The antibody covered a patch on the NEAT domain of iron-regulated surface determinant protein H from Staphylococcus aureus, where strands, loops and a short stretch of helix presented hydrophobic side chains among charged, mostly acidic neighbors. Nothing here was measured, and every structure and change in binding came from a model.

Target sequence: TADNWRPIDFQMKNDKGERQFYHYASTVEPATVIFTKTGPIIELGLKTASTWKKFEVYEGDKKLPVELVSYDSDKDYAYIRFPVSNGTREVKIVSSIEYGENIHEDYDYTLMVFAQPITNNPDDYVD

Starting antibody Fv: VH: QVQLQESGPGLVKPSETLSLTCTVSGFDMVFDLYHWVRQAPGKGLEWLGVITGSGRTNYNTPFTSRLTISVDTSKNQFSLKLSSVTAADTAVYYCARGFLYVPEHWGQGTLVTVSS VL: EIVLTQSPDFQSVTPKEKVTITCRASQSVGNRLHWYQQKPDQSPKLLIKHATTRESGIPSRFSGSGSGTDFTLTINSLEAEDAATYYCQQGHSSPLTFGQGTKLEIK

Co-folded model of the target and the binder:
């Protein structure tokens, strides 16, 4: 069973608060929250992974350590993990993608807004 | 500026463990993978395996029982150990770094000879 | 495992000629096919990534085409310095595999 993790829904919004359709289409939904001795960890799937060049995650001004967990090359999906603080509702994503020989950045940042505050207790999550 | 350099003994006795280290400029790019590739004299390129900056590995199938790839981020190094070597393991060994499954930047290579 | 078969294995060529090297994959690799040049006693050098994208610093005489199973590297006006062995590599499925190589020599 998945006693040490739960699915977590999220929305992507640009720096103007509008839905960021581009990132919704480029991520695997839902994400996963993993409960560990040192706090909650978010695992997120990235679609079309081979097009990403930069993917940084921030909690406020703090850059979070991002770990590449796996790459499913058949689907071109990359799974990443980053720790978050208890109670976190959102993180900032700073990313860029490569189209052909050009590097494209959509916005200054994208907000990943979780459907509920992230806690390190599976009982806080609906099955 | 991405630089890689292999180091280790050039001669290994049969049945012993081949051990190499690759010094890199860092492990700061989340999507970069760190590859070992070898080339027997006069032959083509053979991918051995890959490691992430966090230590997750994926090995080519024939090597899963003999190969260990590891990373030491404090030393800016990743390493190869290949156990139970034979003359068939004589090759130039390259380390490489690149975005996901594209080894973009390669070390100069180091010849390892397996001989009594 | 995806087998990449290159053609030809060897070609002796005259400078200024157009050279075409093919790579066939045993199953579809999408656009995850990459081309390398290896000169004698040197490490491989990435030329083309994702079938068609020229790596920074690679001369425009090198171009790549294809998708799926059939790929081509073209050198549109061969120069003497292009004498080398050329390899394709797929990054679609683990394990990563290389073609057997195509050696070009200058007449």
């Amino acid at each position: 069973t998945a006693d040490n993790w739960r699915p977590i829904d999220f929305q992507m919004k640009n720096d103007k608060g509008e839905r960021q359709f581009y990132h919704y289409a480029s991520t695997v939904e839902p994400a996963t929250v993993i409960f560990t001795k040192t706090g909650p960890i978010i695992e997120l799937g990235l679609k079309t992974a081979s097009t990403w060049k930069k993917f940084e995650v921030y909690e406020g001004d703090k850059k979070l350590p991002v770990e590449l967990v796996s790459y499913d090359s058949d689907k071109d999906y990359a799974y990443i993990r980053f720790p978050v603080s208890n109670g976190t509702r959102e993180v900032k994503i700073v990313s860029s993608i490569e189209y052909g020989e050009n590097i494209h950045e959509d916005y200054d940042y994208t907000l990943m807004v979780f459907a509920q505050p992230i806690t390190n207790n599976p009982d806080d999550y609906v099955d | 500026q991405v630089q890689l350099q292999e180091s280790g003994p050039g001669l290994v006795k049969p049945s012993e463990t081949l051990s190499l280290t690759c010094t890199v400029s860092g492990f700061d790019m989340v999507f970069d993978l760190y590859h070992w590739v070898r080339q027997a004299p006069g032959k083509g390129l053979e991918w051995l395996g890959v490691i992430t900056g966090s230590g997750r590995t994926n090995y080519n199938t024939p090597f899963t029982s003999r190969l260990t790839i590891s990373v030491d981020t404090s030393k800016n190094q990743f390493s190869l150990k290949l156990s139970s070597v034979t003359a068939a393991d004589t090759a130039v060994y390259y380390c490489a770094r690149g975005f996901l499954y594209v080894p973009e930047h390669w070390g100069q290579g180091t010849l390892v000879t397996v001989s009594s | 495992e995806i087998v990449l078969t290159q053609s030809p294995d060897f070609q002796s060529v005259t400078p200024k000629e157009k050279v075409t090297i093919t790579c066939r994959a045993s199953q579809s690799v999408g656009n995850r096919l990459h081309w390398y040049q290896q000169k004698p006693d040197q490490s491989p050098k990435l030329l083309i990534k994702h079938a068609t994208t020229r790596e920074s610093g690679i001369p425009s005489r090198f171009s790549g085409s294809g998708s799926g199973t059939d790929f081509t590297l073209t050198i549109n006006s061969l120069e003497a310095e292009d004498a080398a062995t050329y390899y394709c590599q797929q990054g679609h499925s683990s394990p990563l595999t290389f073609g057997q190589g195509t050696k070009l020599e200058i007449k």

Residues are numbered sequentially along each chain. In the starting design, heavy-chain V30 and F31 lay against the target's hydrophobic side chains, heavy-chain S54 and R56 engaged target E67, and CDR-H3 spanned target A49, S50, W52, Y71 and S73. The light chain met the target's acidic D74, D76 and E98. Each mutant was built on the template, the best design up to that point, and compared with it.

Light-chain R32K, in CDR-L1, left computed binding about level. Arginine had formed a hydrogen bond to the backbone of target S73 and a salt bridge with target D76, whereas lysine only grazed the area. New contacts from light-chain T53 and R54 to target G100 and E101 may have compensated. The template was unchanged.

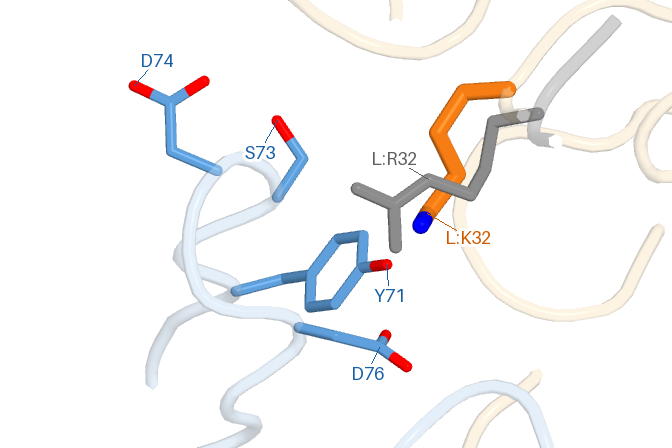
Light-chain R32K is shown with the old side chain in gray, the new one in orange, and target Y71, S73, D74 and D76 in blue. In every panel, a dashed line is a polar contact in that particular model; the text follows the consensus of the predictions, so the two can differ.

With heavy-chain R56E and F99S, computed binding went down sharply, and both were discarded. In CDR-H2, R56 had paired with target E67, while F99 in CDR-H3 had rested on target S50 and W52. The mutant could not be placed reliably. Repulsion between two acids and lost aromatic packing were both plausible causes.

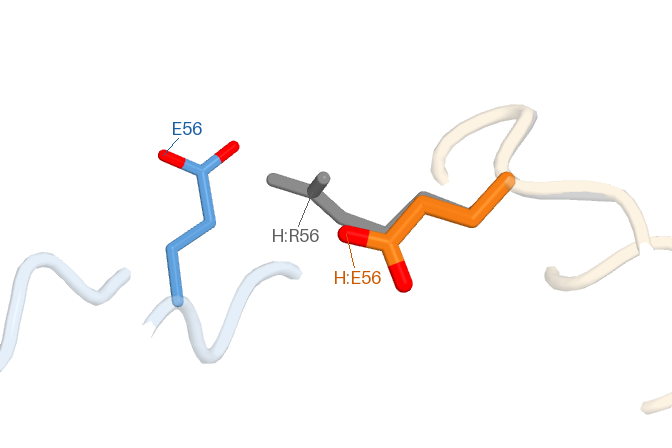
Heavy-chain R56E is shown with target E56, the old binder overlaid on the new pose.

Heavy-chain M29I with light-chain R32Y ranked far worse and was dropped. The CDR-H1 methionine had only brushed target K53, while the arginine had held target S73 and D76. Tyrosine cannot form a salt bridge, but without a trustworthy structure neither mutation could be singled out.

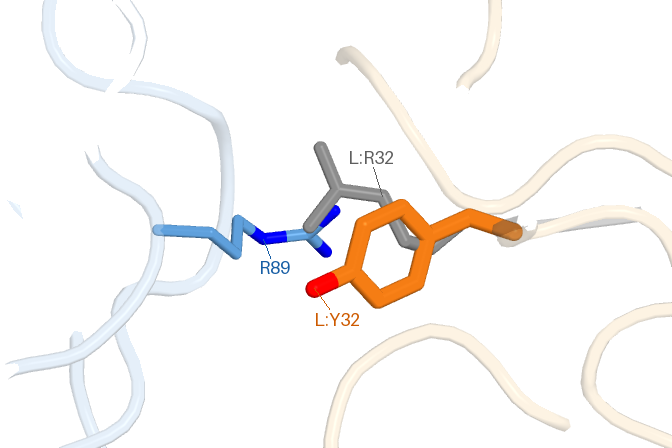
Light-chain R32Y appears with target R89, the old binder superimposed on the new pose.

Heavy-chain F99N with light-chain H92F was predicted to boost binding, and this mutant became the template. Asparagine traded the ring's packing for a hydrogen bond to the backbone of target W52. In CDR-L3, phenylalanine kept histidine's backbone hydrogen bond to target S73 and its contact with target D74. Heavy-chain F31 also reached target L68 and I80, and heavy-chain L100 reached target S50. A smaller polar residue may have let these hydrophobic groups settle closer, though the credit belonged to the pair.

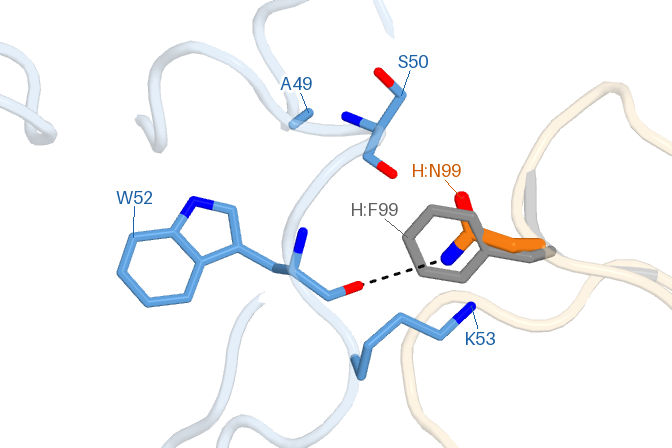
Heavy-chain F99N is shown with target A49, S50, W52 and K53.

Combining heavy-chain R56N and N99L with light-chain S94T was computed to be strongly unfavorable, so the template stood. Heavy-chain N56 replaced the salt bridge to target E67 with hydrogen bonds to that residue and the backbone of target L68. Leucine, lacking a polar side chain, lost the bond to target W52 and made little contact. Light-chain position 94 had no steady contact either way, which made the heavy-chain mutations the likelier causes.

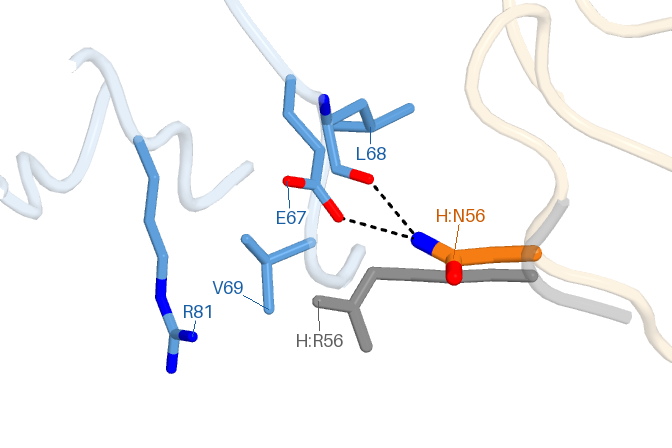
Heavy-chain R56N is shown with target E67, L68, V69 and R81.

On this template, light-chain R32K ranked about the same and was not adopted. Here arginine had bonded to the backbone of target S73, and lysine formed a salt bridge with target D76 instead. One polar contact apparently stood in for the other.

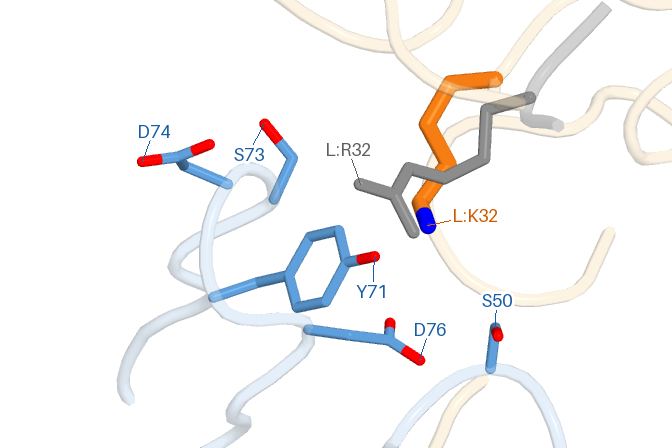
Light-chain R32K appears with target S50, Y71, S73, D74 and D76.

Heavy-chain M29Q and F31Y, both in CDR-H1, were predicted to diminish binding greatly and were set aside. M29 had leaned on target K53, and F31 had nestled among target L46, W52, F55, L68 and I80. No dependable pose emerged. Burying a hydroxyl among such nonpolar groups is usually costly, although the glutamine may also have contributed.

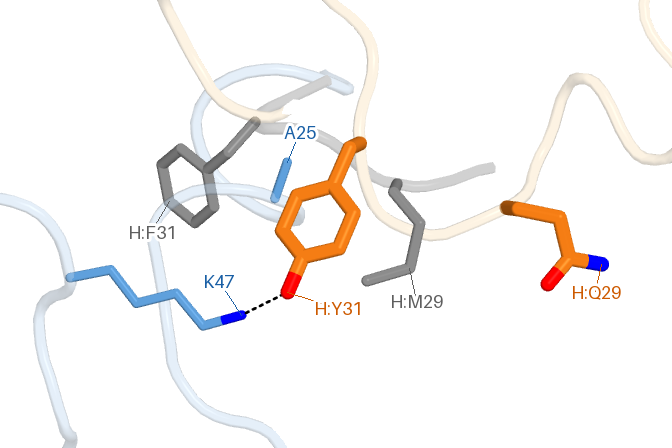
Heavy-chain F31Y and M29Q are shown with target A25 and K47, the old binder overlaid on the new pose.

With heavy-chain P103F, computed binding went up, and the mutation joined the template. Neither residue at this CDR-H3 position touched the target steadily, and the only new contact was between heavy-chain M29 and target K54. Removing proline's backbone constraint might have helped the loop, but the contacts did not really explain the gain.

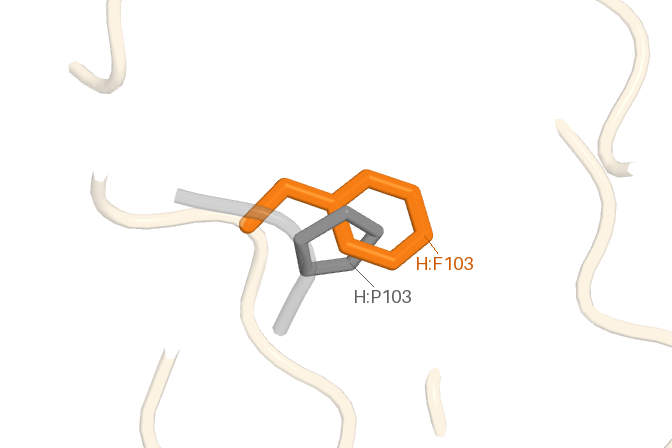
Heavy-chain P103F is shown with no target residue close enough to draw.

Heavy-chain L100M ranked far worse, so leucine stayed. It had fitted against target A49, S50 and Y71. Methionine kept target Y71 but left the two helical residues for target L68, and several contacts elsewhere disappeared, including that of heavy-chain V30 with the same L68. As both side chains are hydrophobic, leucine's branched shape was probably what suited the site.

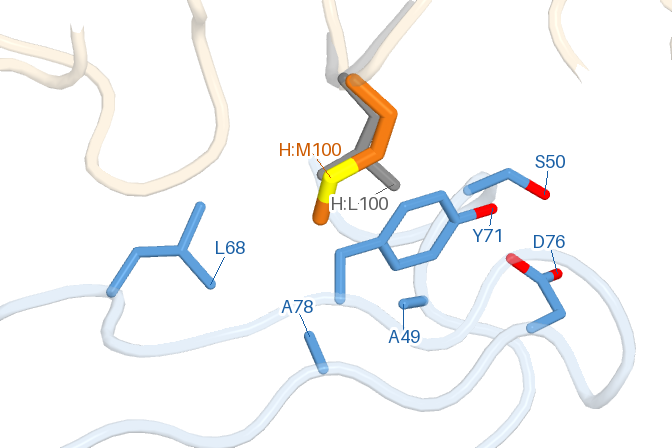
Heavy-chain L100M is shown with target A49, S50, L68, Y71, D76 and A78.

Light-chain R32K, now alongside heavy-chain F103, made no appreciable difference to predicted binding. The bond to the backbone of target S73 again gave way to a salt bridge with target D76, with nothing else altered. The template kept arginine.

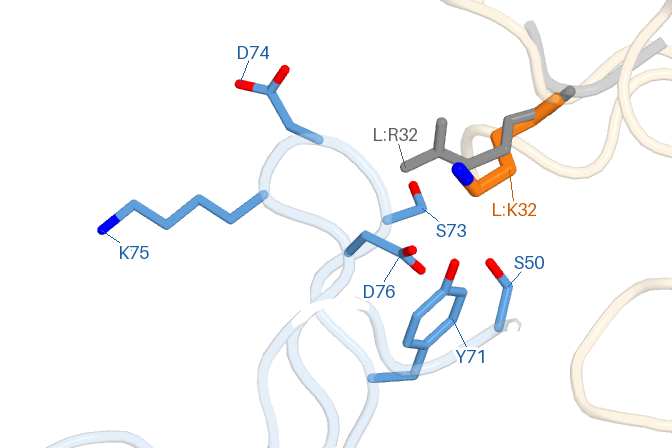
Light-chain R32K is drawn with target S50, Y71, S73, D74, K75 and D76.

Heavy-chain N99E sent computed binding steeply down and was rejected. The hydrogen bond to the backbone of target W52 vanished, and the antibody took a different pose, with glutamate pairing with target R89 and touching target P117. The original site probably accommodated a neutral amide better than a charge. A new salt bridge means little when the whole binder has moved.

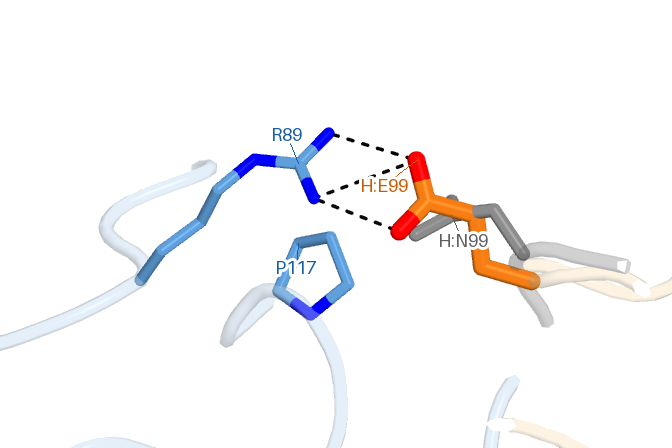
Heavy-chain N99E appears with target R89 and P117, the old binder superimposed on the new pose.

Heavy-chain V30N and S54Y together were computed to be highly unfavorable and were not kept. Valine had lain across target V66, E67 and L68, and serine had hydrogen-bonded to target E67. The model found no convincing placement. Polarity at a packing site, or bulk where a small hydroxyl group had fitted, could have been responsible.

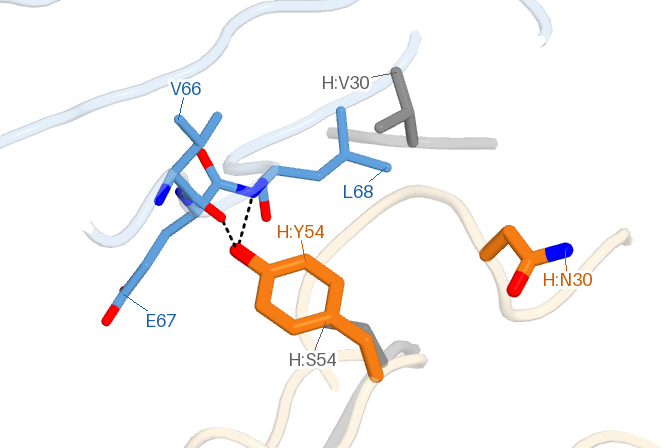
Heavy-chain S54Y and V30N are shown with target V66, E67 and L68, the old binder overlaid on the new pose.

A mutant carrying heavy-chain M29E and G53R with light-chain R32K ranked slightly better and became the template. Glutamate gave up most of methionine's contact with target K53 and K54. The new CDR-H2 arginine reached the backbone of target V66, where glycine had made no steady contact. Lysine exchanged the bond to target S73 for one to target S50 and a salt bridge with target D76. Since R32K alone had been neutral, the added arginine was a plausible but unproven source of the small gain.

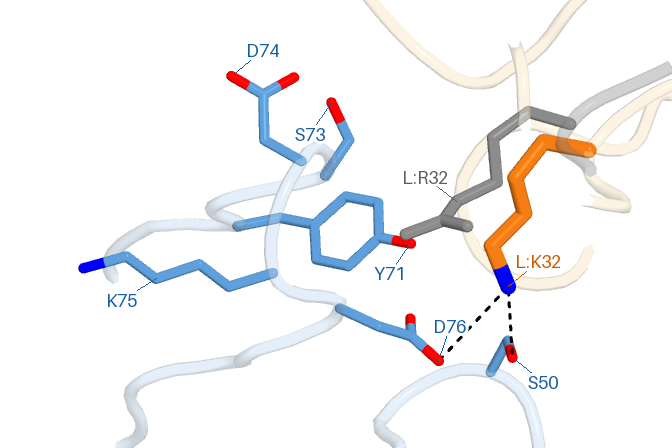
Light-chain R32K is shown with target S50, Y71, S73, D74, K75 and D76.

Heavy-chain R56N with light-chain T53I left predicted binding essentially unchanged, and neither was retained. Asparagine lost the salt bridge to target E67 and bonded to the backbone of target V69, while the CDR-L2 isoleucine touched target E101 as well as G100. Heavy-chain V30 lost its packing, but heavy-chain R53 took over the bridge to target E67. That substitute may explain why R56N was tolerated here, though its earlier companions had also been different.

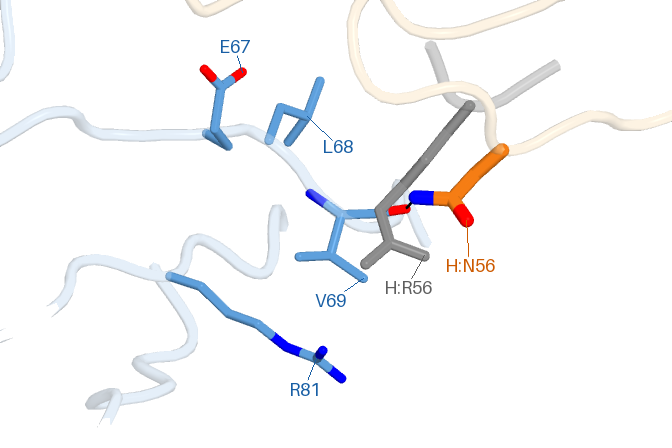
Heavy-chain R56N appears with target E67, L68, V69 and R81.

Light-chain G91S was predicted to boost binding slightly and was carried forward. Like glycine, this CDR-L3 serine only skimmed target S73. However, light-chain K32 gained a hydrogen bond to target Y71 and packing against target D76, and light-chain F92 formed a backbone-to-backbone bond with target D74. Serine, being less flexible, may have steadied the loop for its neighbors.

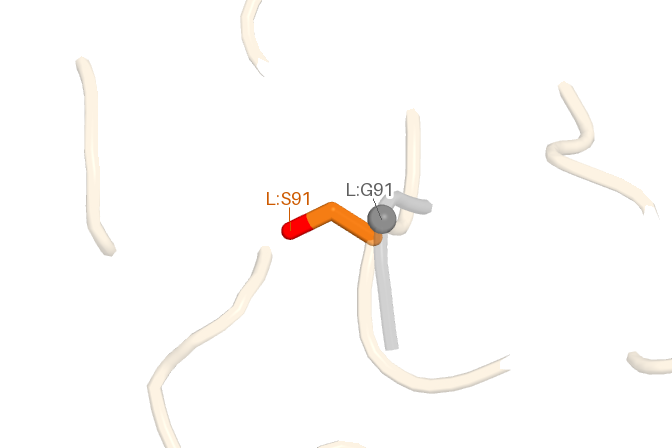
Light-chain G91S is shown with no target residue near enough to draw.

Light-chain K32L ranked on a par with the template, which kept lysine. Leucine surrendered the bonds to target Y71 and D76 and only brushed target S50 and S73. Light-chain H50 gained contact with target S50, and light-chain E55 no longer sat near the like-charged target E98. Either these shifts compensated or lysine's bonds had been worth little.

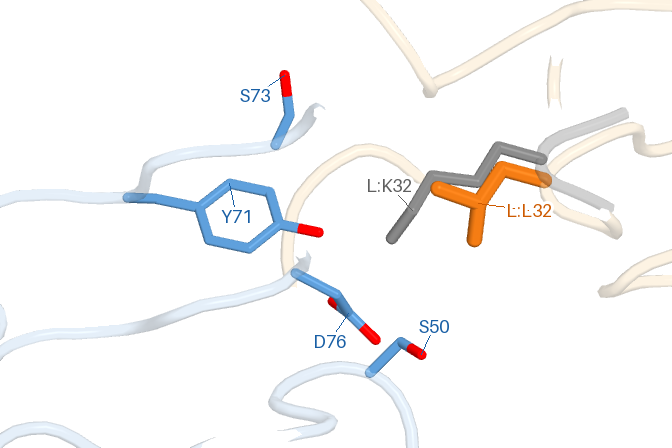
Light-chain K32L is drawn with target S50, Y71, S73 and D76.

With light-chain T53I alone, computed binding held steady, and threonine remained. Both residues lay against target G100 and E101, suggesting that this loop accepted a branched side chain with or without a hydroxyl.

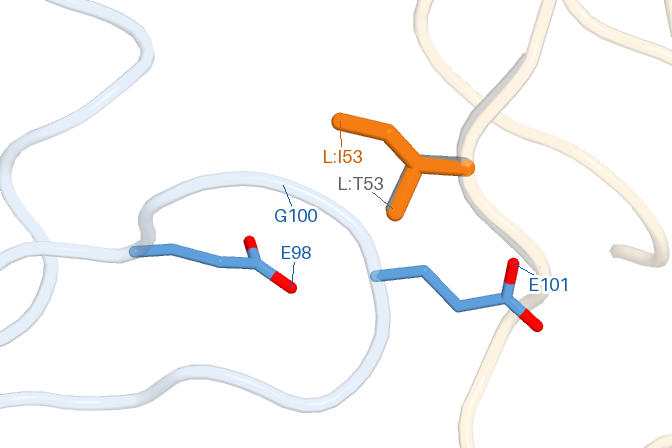
Light-chain T53I is shown with target E98, G100 and E101.

The best design overall carried heavy-chain M29E, G53R, F99N and P103F and light-chain R32K, G91S and H92F. It ranked far better than the start, and its interface was predicted with confidence.

Final sequence: VH: QVQLQESGPGLVKPSETLSLTCTVSGFDEVFDLYHWVRQAPGKGLEWLGVITRSGRTNYNTPFTSRLTISVDTSKNQFSLKLSSVTAADTAVYYCARGNLYVFEHWGQGTLVTVSS VL: EIVLTQSPDFQSVTPKEKVTITCRASQSVGNKLHWYQQKPDQSPKLLIKHATTRESGIPSRFSGSGSGTDFTLTINSLEAEDAATYYCQQSFSSPLTFGQGTKLEIK

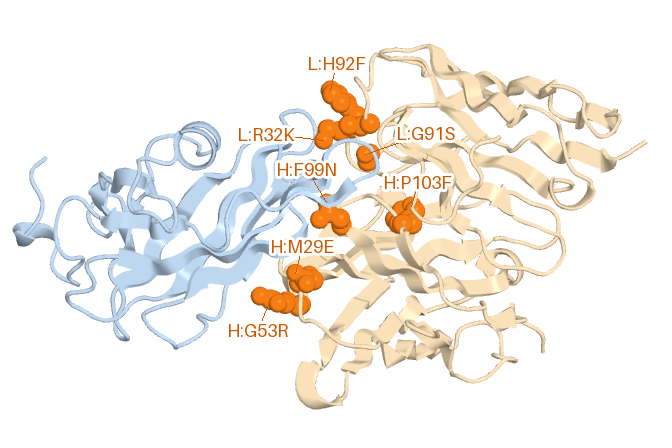
The whole final complex is shown with the target in pale blue, the binder in pale orange, and side chains that differ from the start as orange spheres.

Against this target, the predictions favored closely fitted hydrophobic groups on the heavy chain: phenylalanine at position 31 among target L46, W52, F55, L68, A78 and I80, valine at position 30 beside it, and leucine at position 100 against target A49, S50 and Y71. Around them, the preferred heavy chain offered a neutral asparagine at 99 to the backbone of target W52, a small serine at 54 and an arginine at 56 to target E67, and an arginine at 53 that could reach target V66 or E67. Heavy-chain F103 and, more modestly, light-chain S91 were favored despite little or no direct contact.

The light chain supplied F92 against target S73 and D74, and K32, K49 and R54 opposite target D76, E98 and E101, respectively. It left some latitude, since arginine, lysine and leucine ranked alike at its position 32, as did threonine and isoleucine at its position 53.

The clearest things to avoid, by prediction, were methionine at heavy-chain 100 and glutamate at heavy-chain 99. Heavy-chain V30N, F31Y, S54Y and R56E, serine or leucine at heavy-chain 99, and light-chain R32Y also warranted caution, although each ranked poorly only in the company of other mutations.